# Substitutions in a minibinder for a four helix bundle protein

The target is a four helix bundle protein from Bacteria candidate phyla, possibly one domain of it.

Target sequence: MTTSNPLPEKALRFSIHAVQVCQKMIKQREYVLSKQLLKSATSIGANIEEAKYAQSKRDFLSKMNIALKEASETQYWIKVIRASGYGSDEVWNPLATEAHELTALLVAITKTLKRKLQLENDDHC

Starting binder sequence: NEMIEEAKKQLKEVEDVEDTPMNKIIKKLLKQFLEKMKEADKNGDDQEIWYYSQLFEGLYLALKQ

All structures and binding effects here are computed, not measured.

## E57F

Is the E57F mutant predicted to retain less affinity than the template, meaning the best binder so far?

Prediction: Yes, it retains less. E57, in binder helix 3, lies against target L113 and K116 and forms a salt bridge with K116. Phenylalanine cannot pair with that charge, which may explain the loss, though the mutant has no reliable pose to inspect.

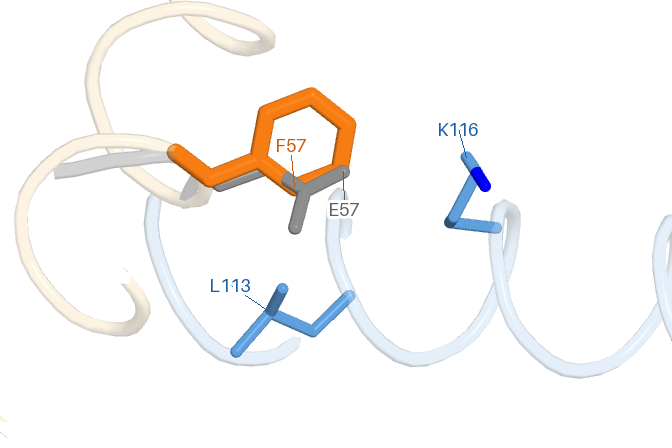
E57F beside target L113 and K116, with the old side chain gray, the new one orange and target residues blue. The close-ups each come from a single predicted structure, whose polar contacts are dashed; the description keeps to bonds found in a majority of the models.

## G58Y

Is tighter or looser binding expected after G58Y?

Prediction: Neither, really, so the template stays. Tyrosine keeps this helix 3 position's backbone hydrogen bond to target T112 and adds packing on F60, I109 and L113. Binder W50, however, loses target A54, S56 and K57, perhaps cancelling the gain.

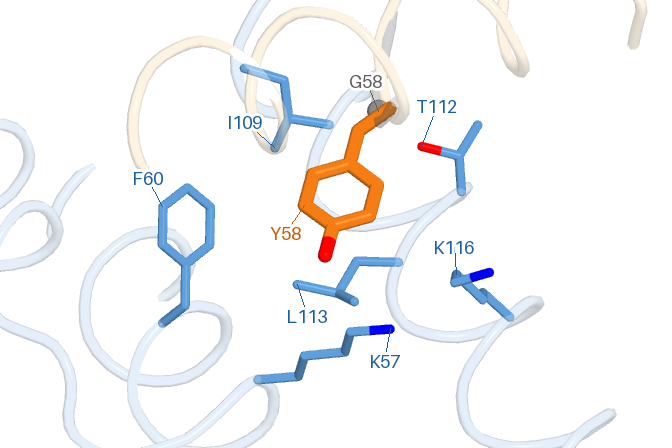
G58Y near target F60, I109, T112 and L113.

## F33Y and G58Q

Would F33Y with G58Q hurt the binder's modelled grip?

Prediction: Yes, it would weaken binding greatly. In the template, helix 2 residue F33 rests on target P6 and L7, and the G58 backbone bonds to target T112. Both substitutions bring polar groups toward largely nonpolar surfaces, but the mutant's placement is uncertain and neither can be singled out.

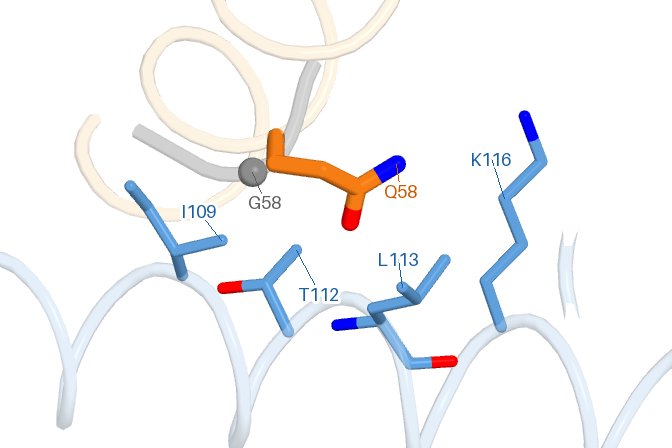
G58Q near target I109, T112, L113 and K116.

## I25K

Should the I25K mutant bind worse than the template in the model?

Prediction: No, about the same, and it is not kept. I25, in binder helix 2, touches target E101 and L105. Lysine gives up L105 but forms a salt bridge with E101, while binder E57 loses target L113. The new charge pair seems to offset the lost packing.

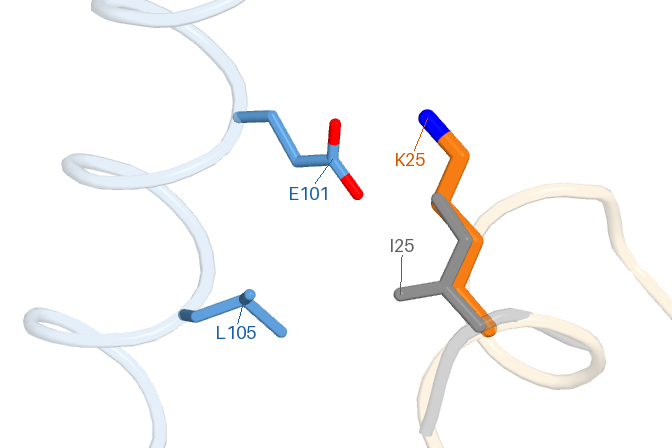
I25K beside target E101 and L105.

## L29V, Y51F and L55Y

Does the L29V, Y51F, L55Y mutant retain less computed affinity than the template?

Prediction: Yes, it retains less. Binder L29 normally contacts target P6 and L105, Y51 hydrogen bonds to the target I48 backbone, and L55 sits against target P8, F60 and M64. Removing the Y51 hydroxyl or crowding position 55 could be costly, but no dependable pose emerges to separate the effects.

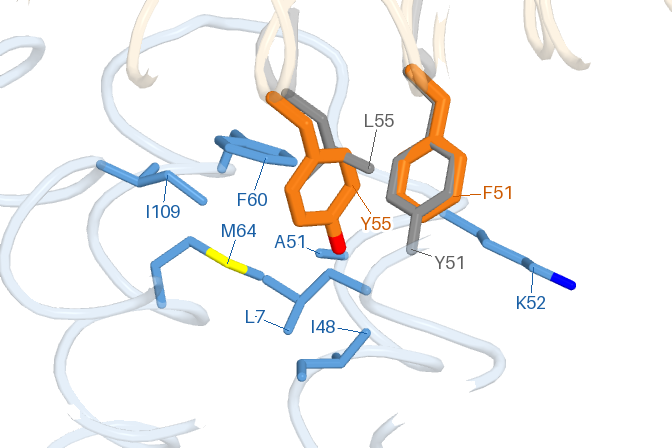
Y51F and L55Y near target I48, K52, F60 and M64.

## W50H, G58W and Q65H

Is binding predicted to be tighter or looser after W50H, G58W and Q65H?

Prediction: Much looser. Binder W50 covers target A54, S56, K57 and F60, while terminal Q65 only grazes T112 and R115. Histidine offers less surface than W50, and tryptophan adds great bulk at binder position 58, beside target T112. With the complex unresolved, either explanation is tentative.

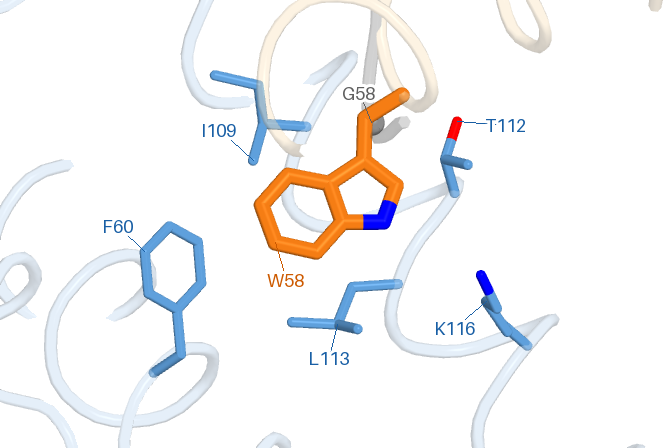
G58W near target F60, I109, T112 and L113.

## L29N

Would L29N be expected to hurt the binder's grip?

Prediction: No, it would improve it greatly, and this mutant becomes the template. In binder helix 2, leucine's packing on target P6 and L105 gives way to a hydrogen bond from asparagine to the target L7 backbone. The small amide probably helps by satisfying an exposed backbone group, which leucine's side chain cannot do. Binder W50 loses target K57, evidently at little cost.

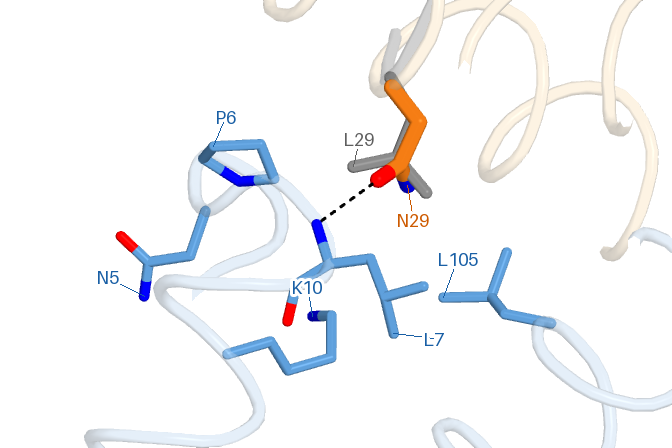
L29N near target P6, L7 and L105.

## E35K, D41E and L55M

Should the mutant carrying E35K, D41E and L55M bind worse than the template, as modelled?

Prediction: No, it should bind better, and all three substitutions carry forward. Binder positions 35 and 41, in helix 2, have no lasting target contact before or after. In helix 3, M55 keeps leucine's contacts with target P8, F60 and M64 and also reaches I109, while binder N29 gains target L105. Methionine's flexible reach is a plausible cause, though it is not tested alone.

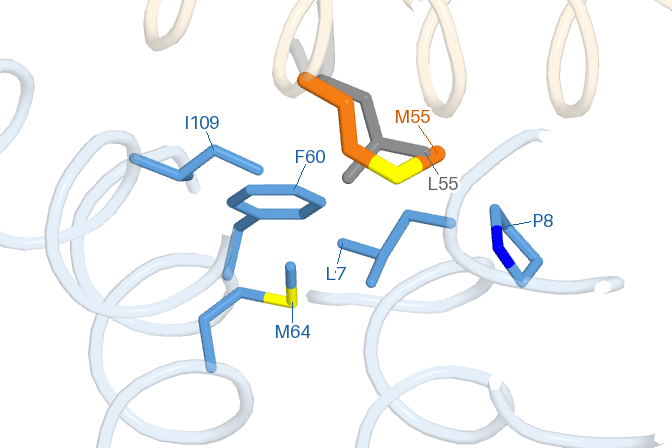
L55M among target P8, F60, M64 and I109.

## K36L

Is the K36L mutant expected to retain less affinity than the template?

Prediction: No, it retains about the same, and K36 stays. This helix 2 position trades a salt bridge with target E9 for packing on P6. Binder F33 shifts from target L7 to P8, and binder Q47 and Y52 lose some packing. The salt bridge appears replaceable.

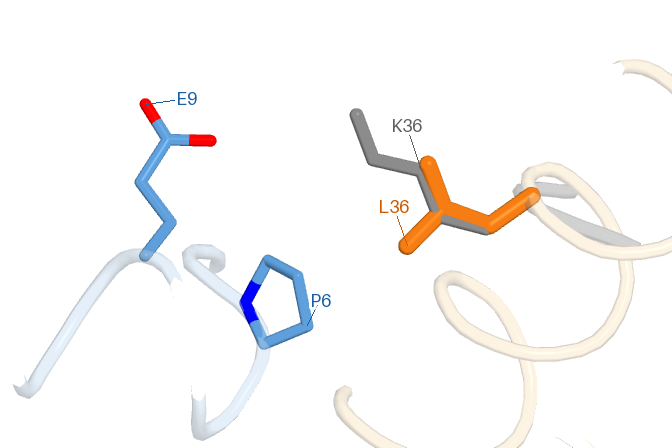
K36L beside target P6 and E9.

## E48D, E57D and G58F

Does the model give tighter or looser binding after E48D, E57D and G58F?

Prediction: Far looser. Binder D48 and D57 keep their salt bridges to target K52 and K116, but the shorter D57 loses its packing on L113 and K116. Binder F58 gains target F60, I109 and L113, while W50 loses target S56 and Y52 loses target P8. Lost packing may contribute, but no single substitution can be blamed.

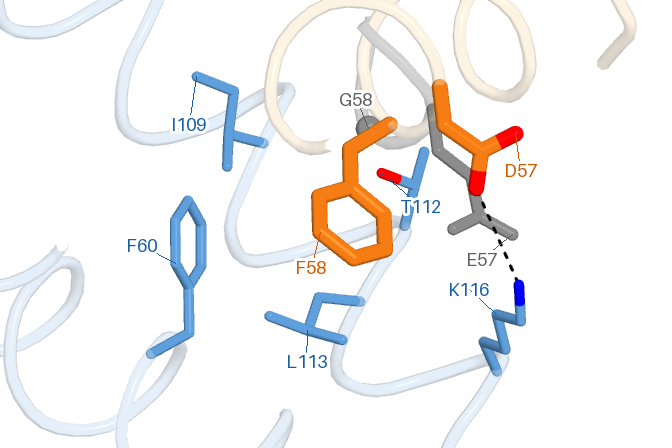
G58F and E57D near target F60, I109, L113 and K116.

## G58Y and L59I

Would G58Y with L59I hurt the predicted grip?

Prediction: Yes, it would weaken binding severely. Binder Y58 again packs on target F60, I109 and L113, while W50 loses A54 and S56. Unlike leucine, binder I59 touches target I109 without reaching L105, which binder M22 also loses. G58Y alone is neutral on an earlier template, so suspicion falls on isoleucine's branched shape or on the combination.

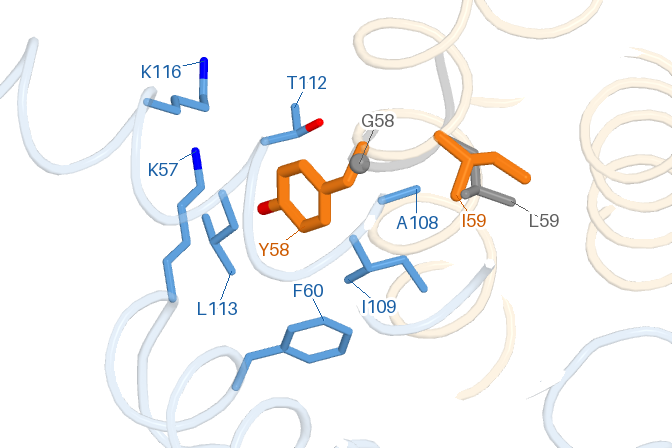
G58Y and L59I near target F60, A108, I109 and L113.

## K36H

Should the K36H mutant be expected to bind worse than the template?

Prediction: No, about the same, so the template is unchanged. Histidine loses the salt bridge to target E9 and only brushes P6 and E9, again suggesting that binder position 36 contributes little.

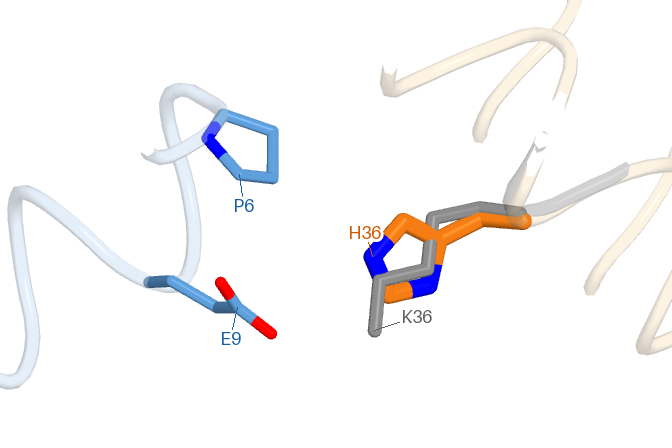
K36H beside target P6 and E9.

## K36T and G58W

Does the K36T, G58W mutant retain less modelled affinity than the template?

Prediction: Yes, far less, and it cannot be placed reliably. Threonine removes the charge that pairs with target E9, but other substitutions at binder position 36 do so harmlessly. Tryptophan's bulk beside target T112 is therefore the likelier, though unproven, cause.

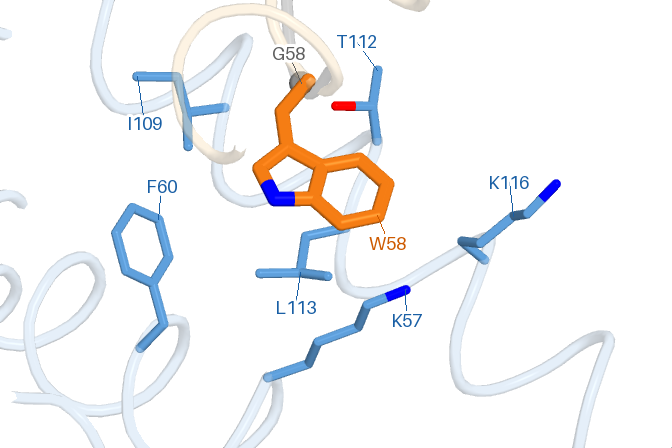
G58W near target F60, I109, T112 and L113.

## M55V

Is tighter or looser binding predicted after M55V?

Prediction: Much looser, with no trustworthy pose. Binder M55 spans target P8, F60, M64 and I109. Valine is probably too short to fill this hydrophobic patch as leucine or methionine does, and it is less suited to a helix.

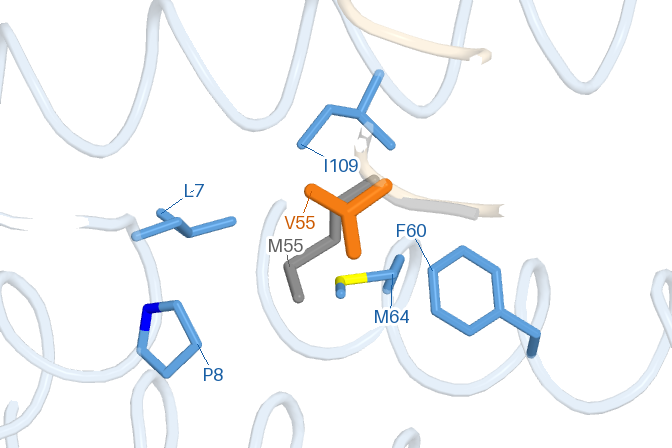
M55V among target P8, F60, M64 and I109.

## Q54L

Would Q54L hurt the binder's computed grip?

Prediction: No, binding should hold steady, and the substitution is left behind. Leucine keeps this helix 3 position's contact with target F60 and adds K57, but binder W50 loses F60. The packing seems redistributed rather than improved.

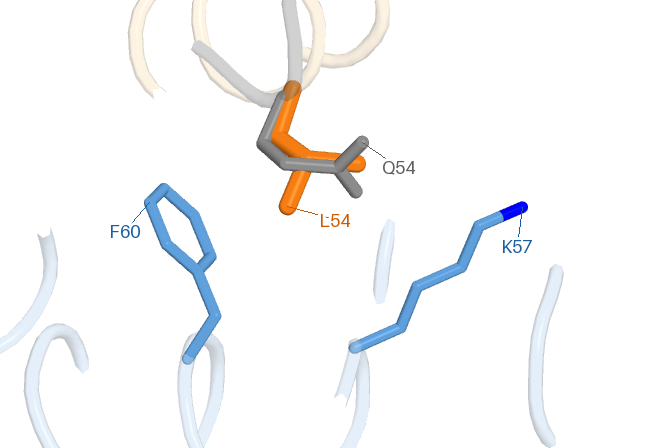
Q54L beside target K57 and F60.

## Y51W and Q54R

Should the Y51W, Q54R mutant bind worse than the template in the model?

Prediction: No, it should bind better, and it becomes the template. Binder W51 keeps tyrosine's packing on target P8 and K52 and the hydrogen bond to the I48 backbone, while exchanging A51 and F60 for packing on I48 and E49. Binder R54 keeps target F60 and adds K57, despite their like charges. The broader indole ring may fit better, but the credit belongs to the pair.

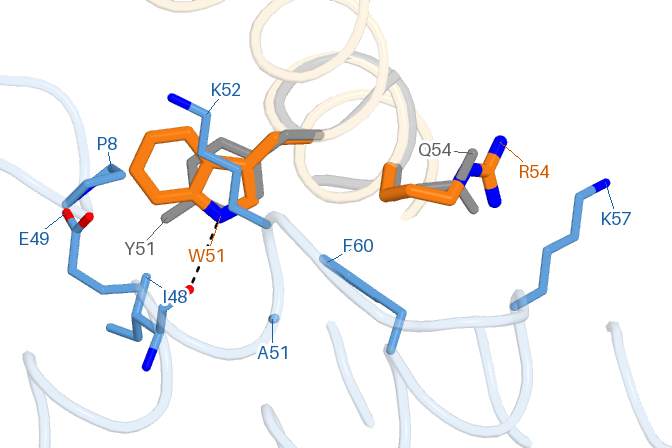
Y51W and Q54R near target P8, I48, E49, K52, K57 and F60.

## What the target wants

The best design carries L29N, E35K, D41E, Y51W, Q54R and L55M. It has a confidently modelled interface and is predicted to bind far better than the starting binder.

Final binder sequence: NEMIEEAKKQLKEVEDVEDTPMNKIIKKNLKQFLKKMKEAEKNGDDQEIWWYSRMFEGLYLALKQ

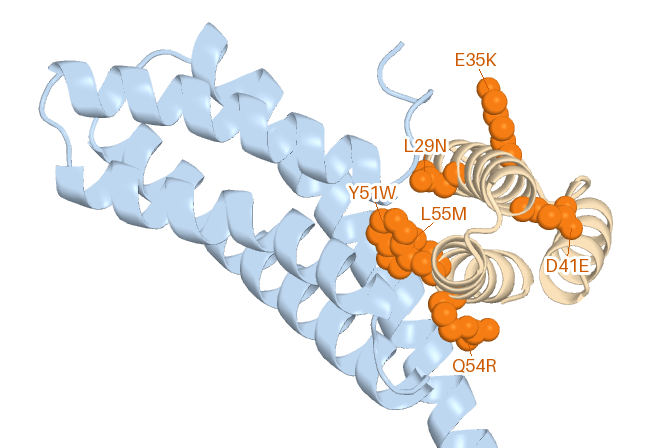
The whole final complex, with the target pale blue, the binder pale orange and side chains that differ from the start as orange spheres.

The predictions favor a binder whose helix 3 supplies most of the packing. Position 55 needs a long, flexible hydrophobic side chain for target P8, F60, M64 and I109. Position 51 suits an aromatic ring that can hydrogen bond to the target I48 backbone. The favored designs also keep W50 against target F60, L59 against target L105 and I109, and glutamates at 48 and 57 opposite target K52 and K116.

In binder helix 2, the clearest preference is asparagine at 29, bonding to the target L7 backbone, with F33 packing nearby. Binder positions 25, 36 and 54 are more forgiving.

The predictions argue against valine at 55 and phenylalanine at 57. Glycine is the safest choice at 58, where tyrosine alone brings no gain and every combination that replaces it is predicted to bind far worse.